# Side-chain swaps in a minibinder for ClpS

The starting design is an 82-residue minibinder that lays two helices against its target, the Clp protease adaptor ClpS from Cytophagia.

Target: MRLSYKEQESVDVLEEVVEEDLCDLVVFNDDVNTFEHVINILMKVCKHSAEQAEQCTLLIHYKGKCTVKHGSFTELRPMCESILDAGITATVM

Starting binder: MEEEKKKEERKKKIKKLKNAIEELEFNFSVIIKMLKKLIRIIEAKGDEKYIKNELEEFQIQVENFLKIFKKVIKLIEELISQ

Predicted structure:
Amino acid sequence: MRLSYKEQESVDVLEEVVEEDLCDLVVFNDDVNTFEHVINILMKVCKHSAEQAEQCTLLIHYKGKCTVKHGSFTELRPMCESILDAGITATVM
Amino acid sequence: MEEEKKKEERKKKIKKLKNAIEELEFNFSVIIKMLKKLIRIIEAKGDEKYIKNELEEFQIQVENFLKIFKKVIKLIEELISQ
Repeated sequence: MRLSYKEQESVDVLEEVVEEDLCDLVVFNDDVNTFEHVINILMKVCKHSAEQAEQCTLLIHYKGKCTVKHGSFTELRPMCESILDAGITATVM
Repeated sequence: MEEEKKKEERKKKIKKLKNAIEELEFNFSVIIKMLKKLIRIIEAKGDEKYIKNELEEFQIQVENFLKIFKKVIKLIEELISQ
């Protein structure tokens, strides 16, 4: 019985269409963390395959940083917090 | 109709501003964590190259914070000019 919802413009419906900017979750090099630790955290938090996590970990080490995920700030914030809690330097940009 | 459209546009801008403020708050918390880490490394007389690398990462985070801060100012200016 919701075939006429196009005629009603409620505040609740309008709030559901708010756009969010695309952000990057960036992980920085950290000489105190082992490759294994960084790989495990990327797999656990970012849902990387072992291969993706290994490639990103190498980029972090040799290039100083790597973007490990794209998404809205809302999506990336809890992931970034988990990485930070694991002792790995990260931010959302 | 035009009044409702303006009200909708203003509401979207306010939501964007609130989201940007949350971004700003989070980024500031990362800045503080990076500063605390840098101080600990300096206290431990860490390698000079290591300290320099950590300072460069901190500077990148400060630049990101400033970018978000400018976005907040711009959104406020847009809301005022309506």

On binder helix 1, F26 nestles among target F73, R77, C80, E81 and V92, while M34 covers target F28 and T89. Helix 2 meets the target's strands, with Q61 hydrogen-bonding to target T91, and its K71 forms a salt bridge with target D21.

All structures and outcomes here come from computational predictions assessed at the interface, not from measurement. Each variant is made from, and compared with, the best design so far, called the baseline.

## E23A and K33R

In helix 1, binder E23 rests on target F73, and K33 grazes target L84 and D85. The variant ranks worse. It cannot be placed confidently on the target, so contacts do not explain the loss.

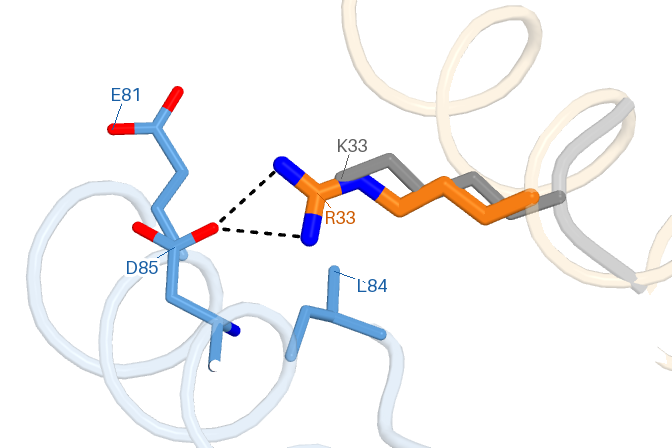
Binder K33R near target E81, L84 and D85, with the old side chain gray, the new one orange and target residues blue. Dashes in these pictures mark polar contacts in a single prediction; the discussion ignores those that don't recur across predictions.

## E57G

Binder E57, in helix 2, lies against target F28. Glycine is predicted to bind better, giving a new baseline. G57 hardly reaches F28, but binder N27 gains a hydrogen bond to target T91, and binder I60 meets target K65. Removing a long, charged side chain probably lets the helices settle closer.

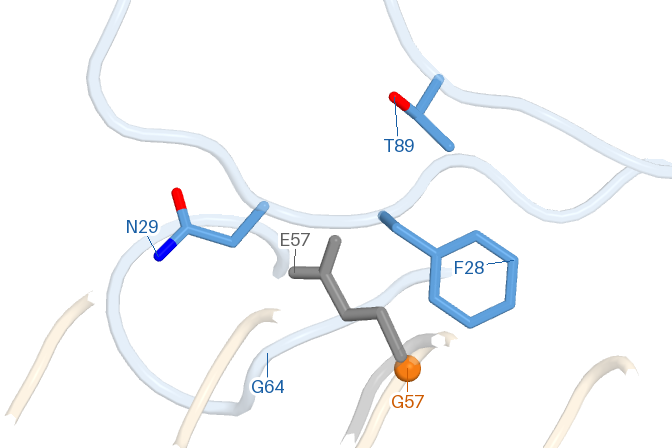
Binder E57G with target F28, N29, G64 and T89.

## N64W

Binder N64, in helix 2, hydrogen-bonds to the target's V92 backbone and touches its M93. Tryptophan ranks far worse. It keeps the M93 contact, but the binder shifts, and neither position 64 nor binder N27 bonds to V92. The ring seems too bulky for this strand edge.

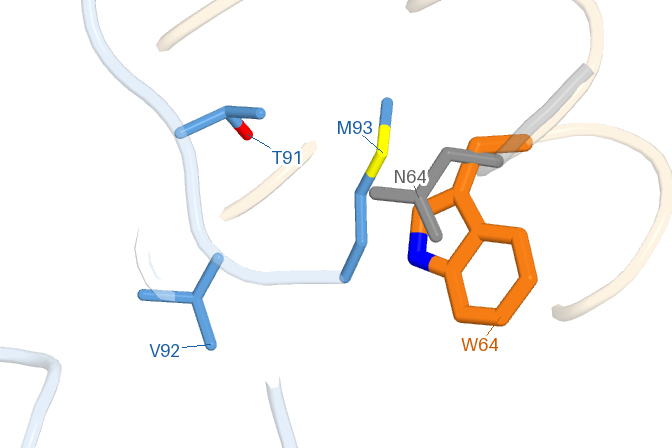
Binder N64W beside target T91, V92 and M93.

## N27L

From helix 1, binder N27 hydrogen-bonds to target T91 and the V92 backbone. Leucine comes out far behind in the prediction. No reliable binding arrangement emerges, plausibly because leucine, though similar in size, cannot make the amide's bonds.

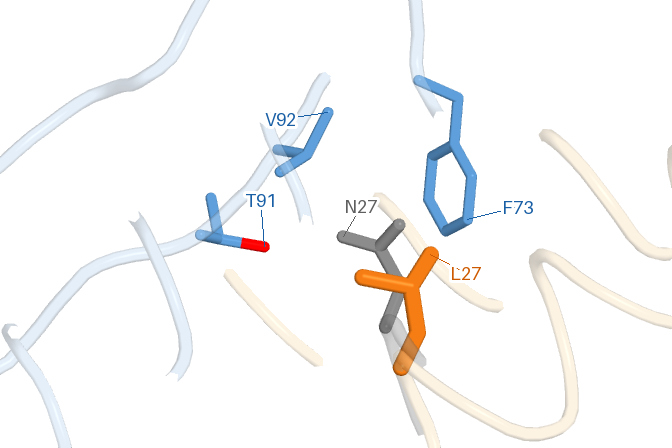
Binder N27L with target F73, T91 and V92.

## V30Y

Binder V30, in helix 1, lightly touches target L84, A90 and T91. This variant is a far poorer predicted binder. Its placement is uncertain, but the space around valine may be too tight for an aromatic ring.

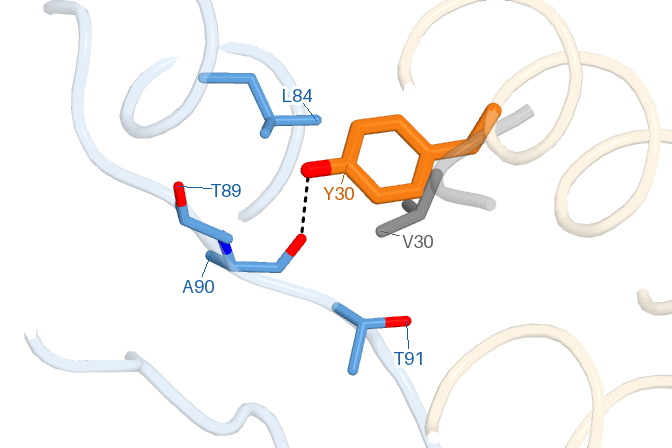
Binder V30Y among target L84, T89, A90 and T91.

## E22Y and K37V

On helix 1, binder E22 skims target F73 and R77, while K37 forms a salt bridge with target D30 and a hydrogen bond with target T89. The pair ranks far worse and has no dependable pose. Losing lysine's polar contacts is a likely cause, though neither swap is tested alone.

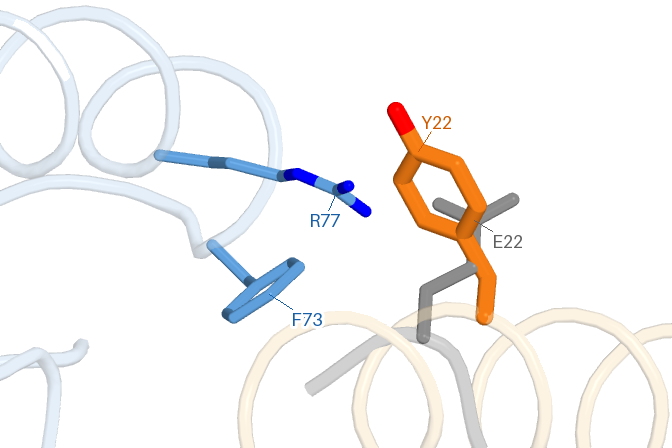
Binder E22Y near target F73 and R77.

## K33E

Binder K33 only brushes target L84 in this baseline. Reversing its charge gives far worse predicted binding. E33 holds no steady contact, and although binder Y50 gains target D30, binder N27 loses its bonds to target T91 and V92. Repulsion from nearby target E81 and D85 may be responsible.

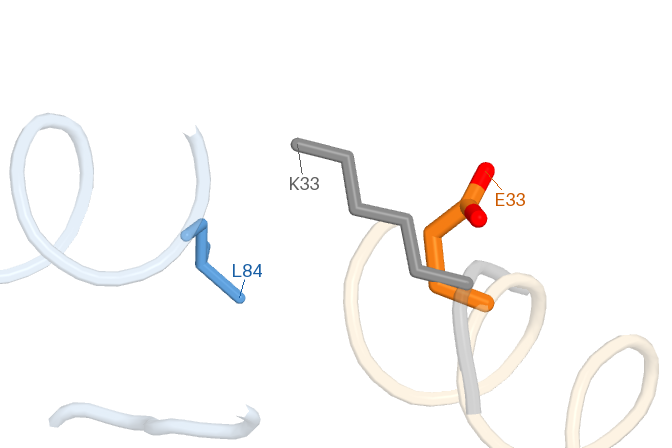
Binder K33E beside target L84.

## K11R and K15I

Early in helix 1, binder K11 grazes target D12, and K15 has no steady partner in this baseline. The variant ranks better, and both swaps carry forward. R11 forms a salt bridge with target E16, while I15 lies against target V18. Either the charge pairing or the hydrophobic contact could supply the gain.

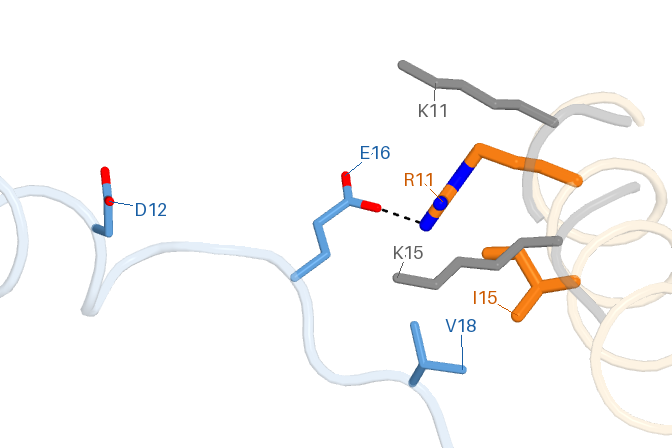
Binder K11R and K15I with target D12, E16 and V18.

## E22Y and F26H

Binder E22 borders target F73 and R77, which help form the pocket around binder F26. These swaps come out far behind in the prediction, with no trustworthy placement. Smaller, more polar histidine may fill the pocket poorly, but E22Y, also present in an earlier losing pair, could contribute.

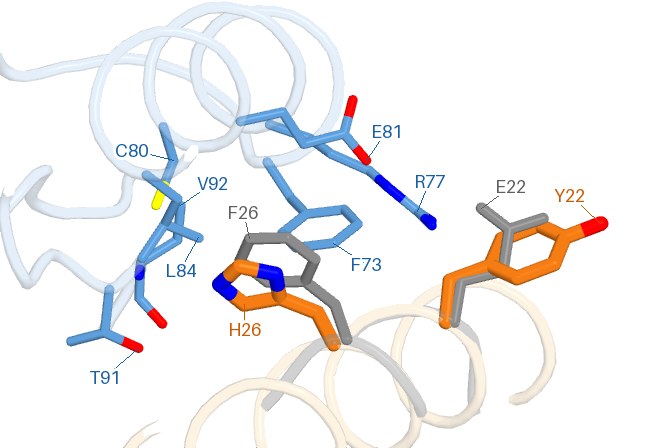
Binder F26H and E22Y, laid onto the earlier design's pose, near target F73, R77, C80, E81 and V92.

## F26W and G57I

Binder F26 occupies its pocket, and G57 scarcely touches target F28. The variant is predicted to bind worse. W26 keeps the pocket contacts and hydrogen-bonds to target E81, and binder N53 bonds to the target's N29 backbone. However, I57 takes over target F28 and T89 from binder M34, and binder N27 loses its bond to target T91. These losses apparently outweigh the additions.

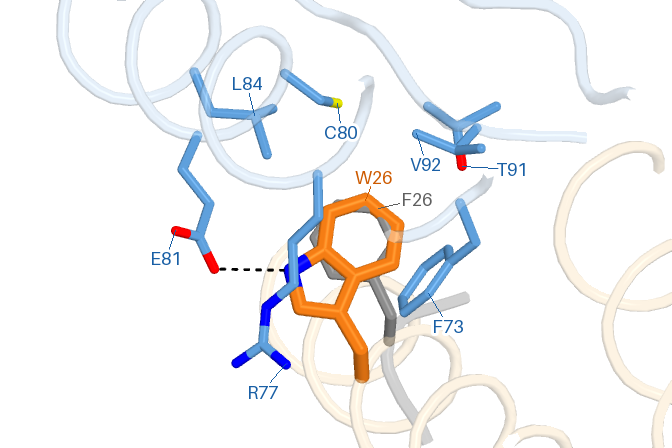
Binder F26W among target F73, R77, C80, E81 and V92.

## E23Q and E54Q

Binder E23 rests on target F73, while E54, in helix 2, sits near the like charge of target D30. The variant ranks about the same, so neither swap is kept. Q23 retains F73, and Q54 hydrogen-bonds to the target's N29 backbone. The effects may be small or may cancel.

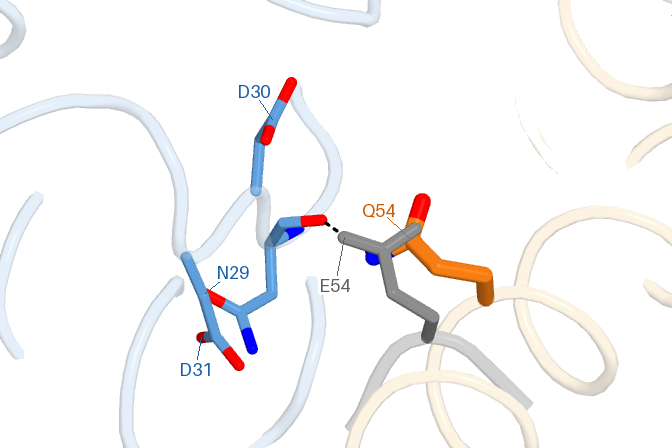
Binder E54Q beside target N29, D30 and D31.

## R11N and I15M

Binder R11 pairs with target E16, and I15 contacts target V18. Replacing them yields a poorer predicted binder. Both new residues merely graze E16, suggesting that the salt bridge, the hydrophobic contact or both are useful.

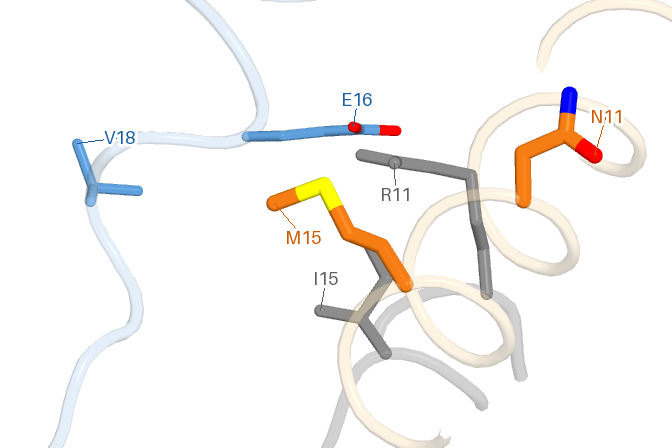
Binder R11N and I15M with target E16 and V18.

## Y50A and I80L

In helix 2, binder Y50 leans on target D31, while I80 has no steady partner. Predicted binding is essentially unchanged, and the baseline stays. A50 barely reaches D31, so the ring's contact seems to add little.

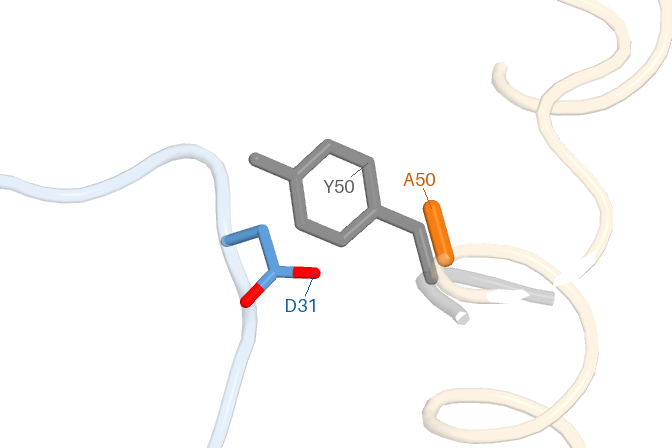
Binder Y50A near target D31.

## V30N and N53H

Binder V30 brushes target L84, A90 and T91, and N53, in helix 2, skims target N29. This pair ranks far worse. The binder shifts, bringing N30 against target L84, H53 against target D30 and V32, and binder Y50 against V32 too. Polarity at 30 or bulk at 53 may force a poorer fit.

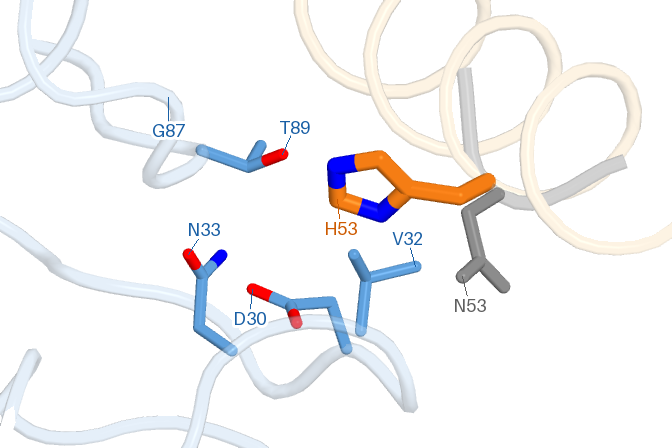
Binder N53H near target D30, V32 and N33, with the old binder laid onto the new pose.

## E8D and G57L

Binder E8, in helix 1, lies near the similarly charged target E16, and G57 just reaches target F28. The variant is predicted to bind far worse. D8 leaves the charge conflict intact. L57 covers target F28 and T89, which binder M34 loses, and binder I60 leaves target K65, although binder N53 bonds to the target's N29 backbone. The resemblance to G57I suggests crowding at 57.

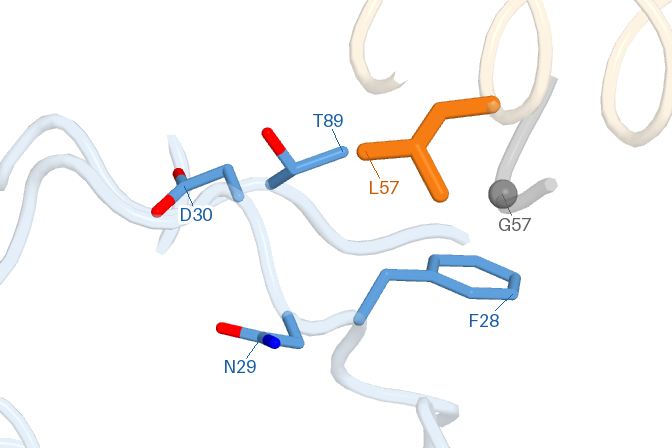
Binder G57L with target F28, N29, D30 and T89.

## E54Q and G57A

Binder E54 faces the negative charge of target D30, and G57 makes only glancing contact with target F28. The variant comes out ahead in the prediction and becomes the baseline. Q54 bonds to the target's N29 backbone, and A57 sits against F28 without displacing binder M34. A methyl group probably fits where larger groups crowd, although relief of charge repulsion may share the credit.

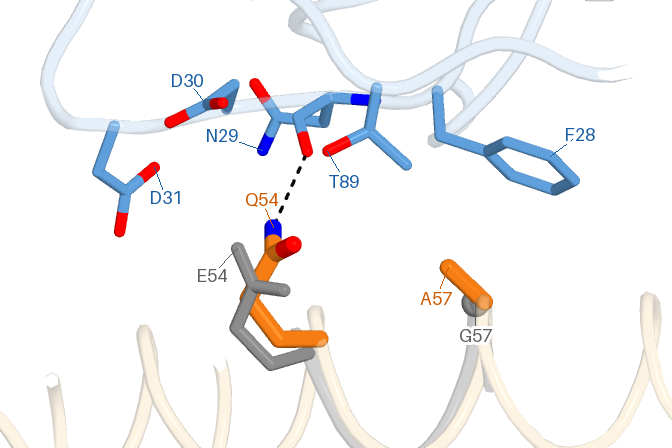
Binder E54Q and G57A with target F28, N29, D30, D31 and T89.

## E23I and K37F

Binder E23 contacts target F73, and K37 bonds to target D30 and T89. The result is a far poorer predicted binder, with no reliable placement. As with K37V, losing lysine's polar contacts is a plausible cause, but the accompanying swap may matter too.

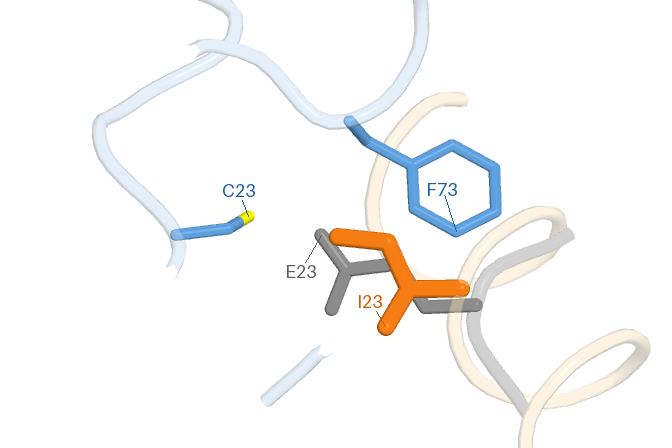
Binder E23I near target C23 and F73.

## The design with K11R, K15I, E54Q and E57A

The best design carries these four swaps, reaching A57 by way of glycine. It ranks far better than the start, and its interface is predicted with confidence.

Final binder: MEEEKKKEERRKKIIKLKNAIEELEFNFSVIIKMLKKLIRIIEAKGDEKYIKNQLEAFQIQVENFLKIFKKVIKLIEELISQ

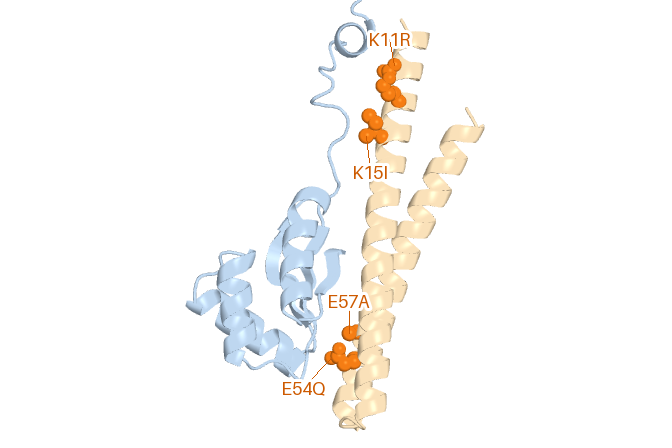
The whole final complex, with the target pale blue, the binder pale orange and side chains that differ from the start as orange spheres.

The predictions favor a binder with hydrophobic anchors: phenylalanine at 26 in the pocket between the target's helix and V92, and methionine at 34 over target F28 and T89. Beside them, position 57 does best small, and valine is the best residue tried at 30. Amides at binder 27, 61 and 64 supply hydrogen bonds to the target strand at T91 and V92.

Around this center, the predictions favor matching an acidic target surface: lysine at binder 33 and 37, neutral glutamine at 54, and arginine at 11, accompanied by isoleucine at 15 for target V18. They argue against bulky side chains at binder 30, 57 and 64, a nonpolar residue at 27, and negative charge at 33.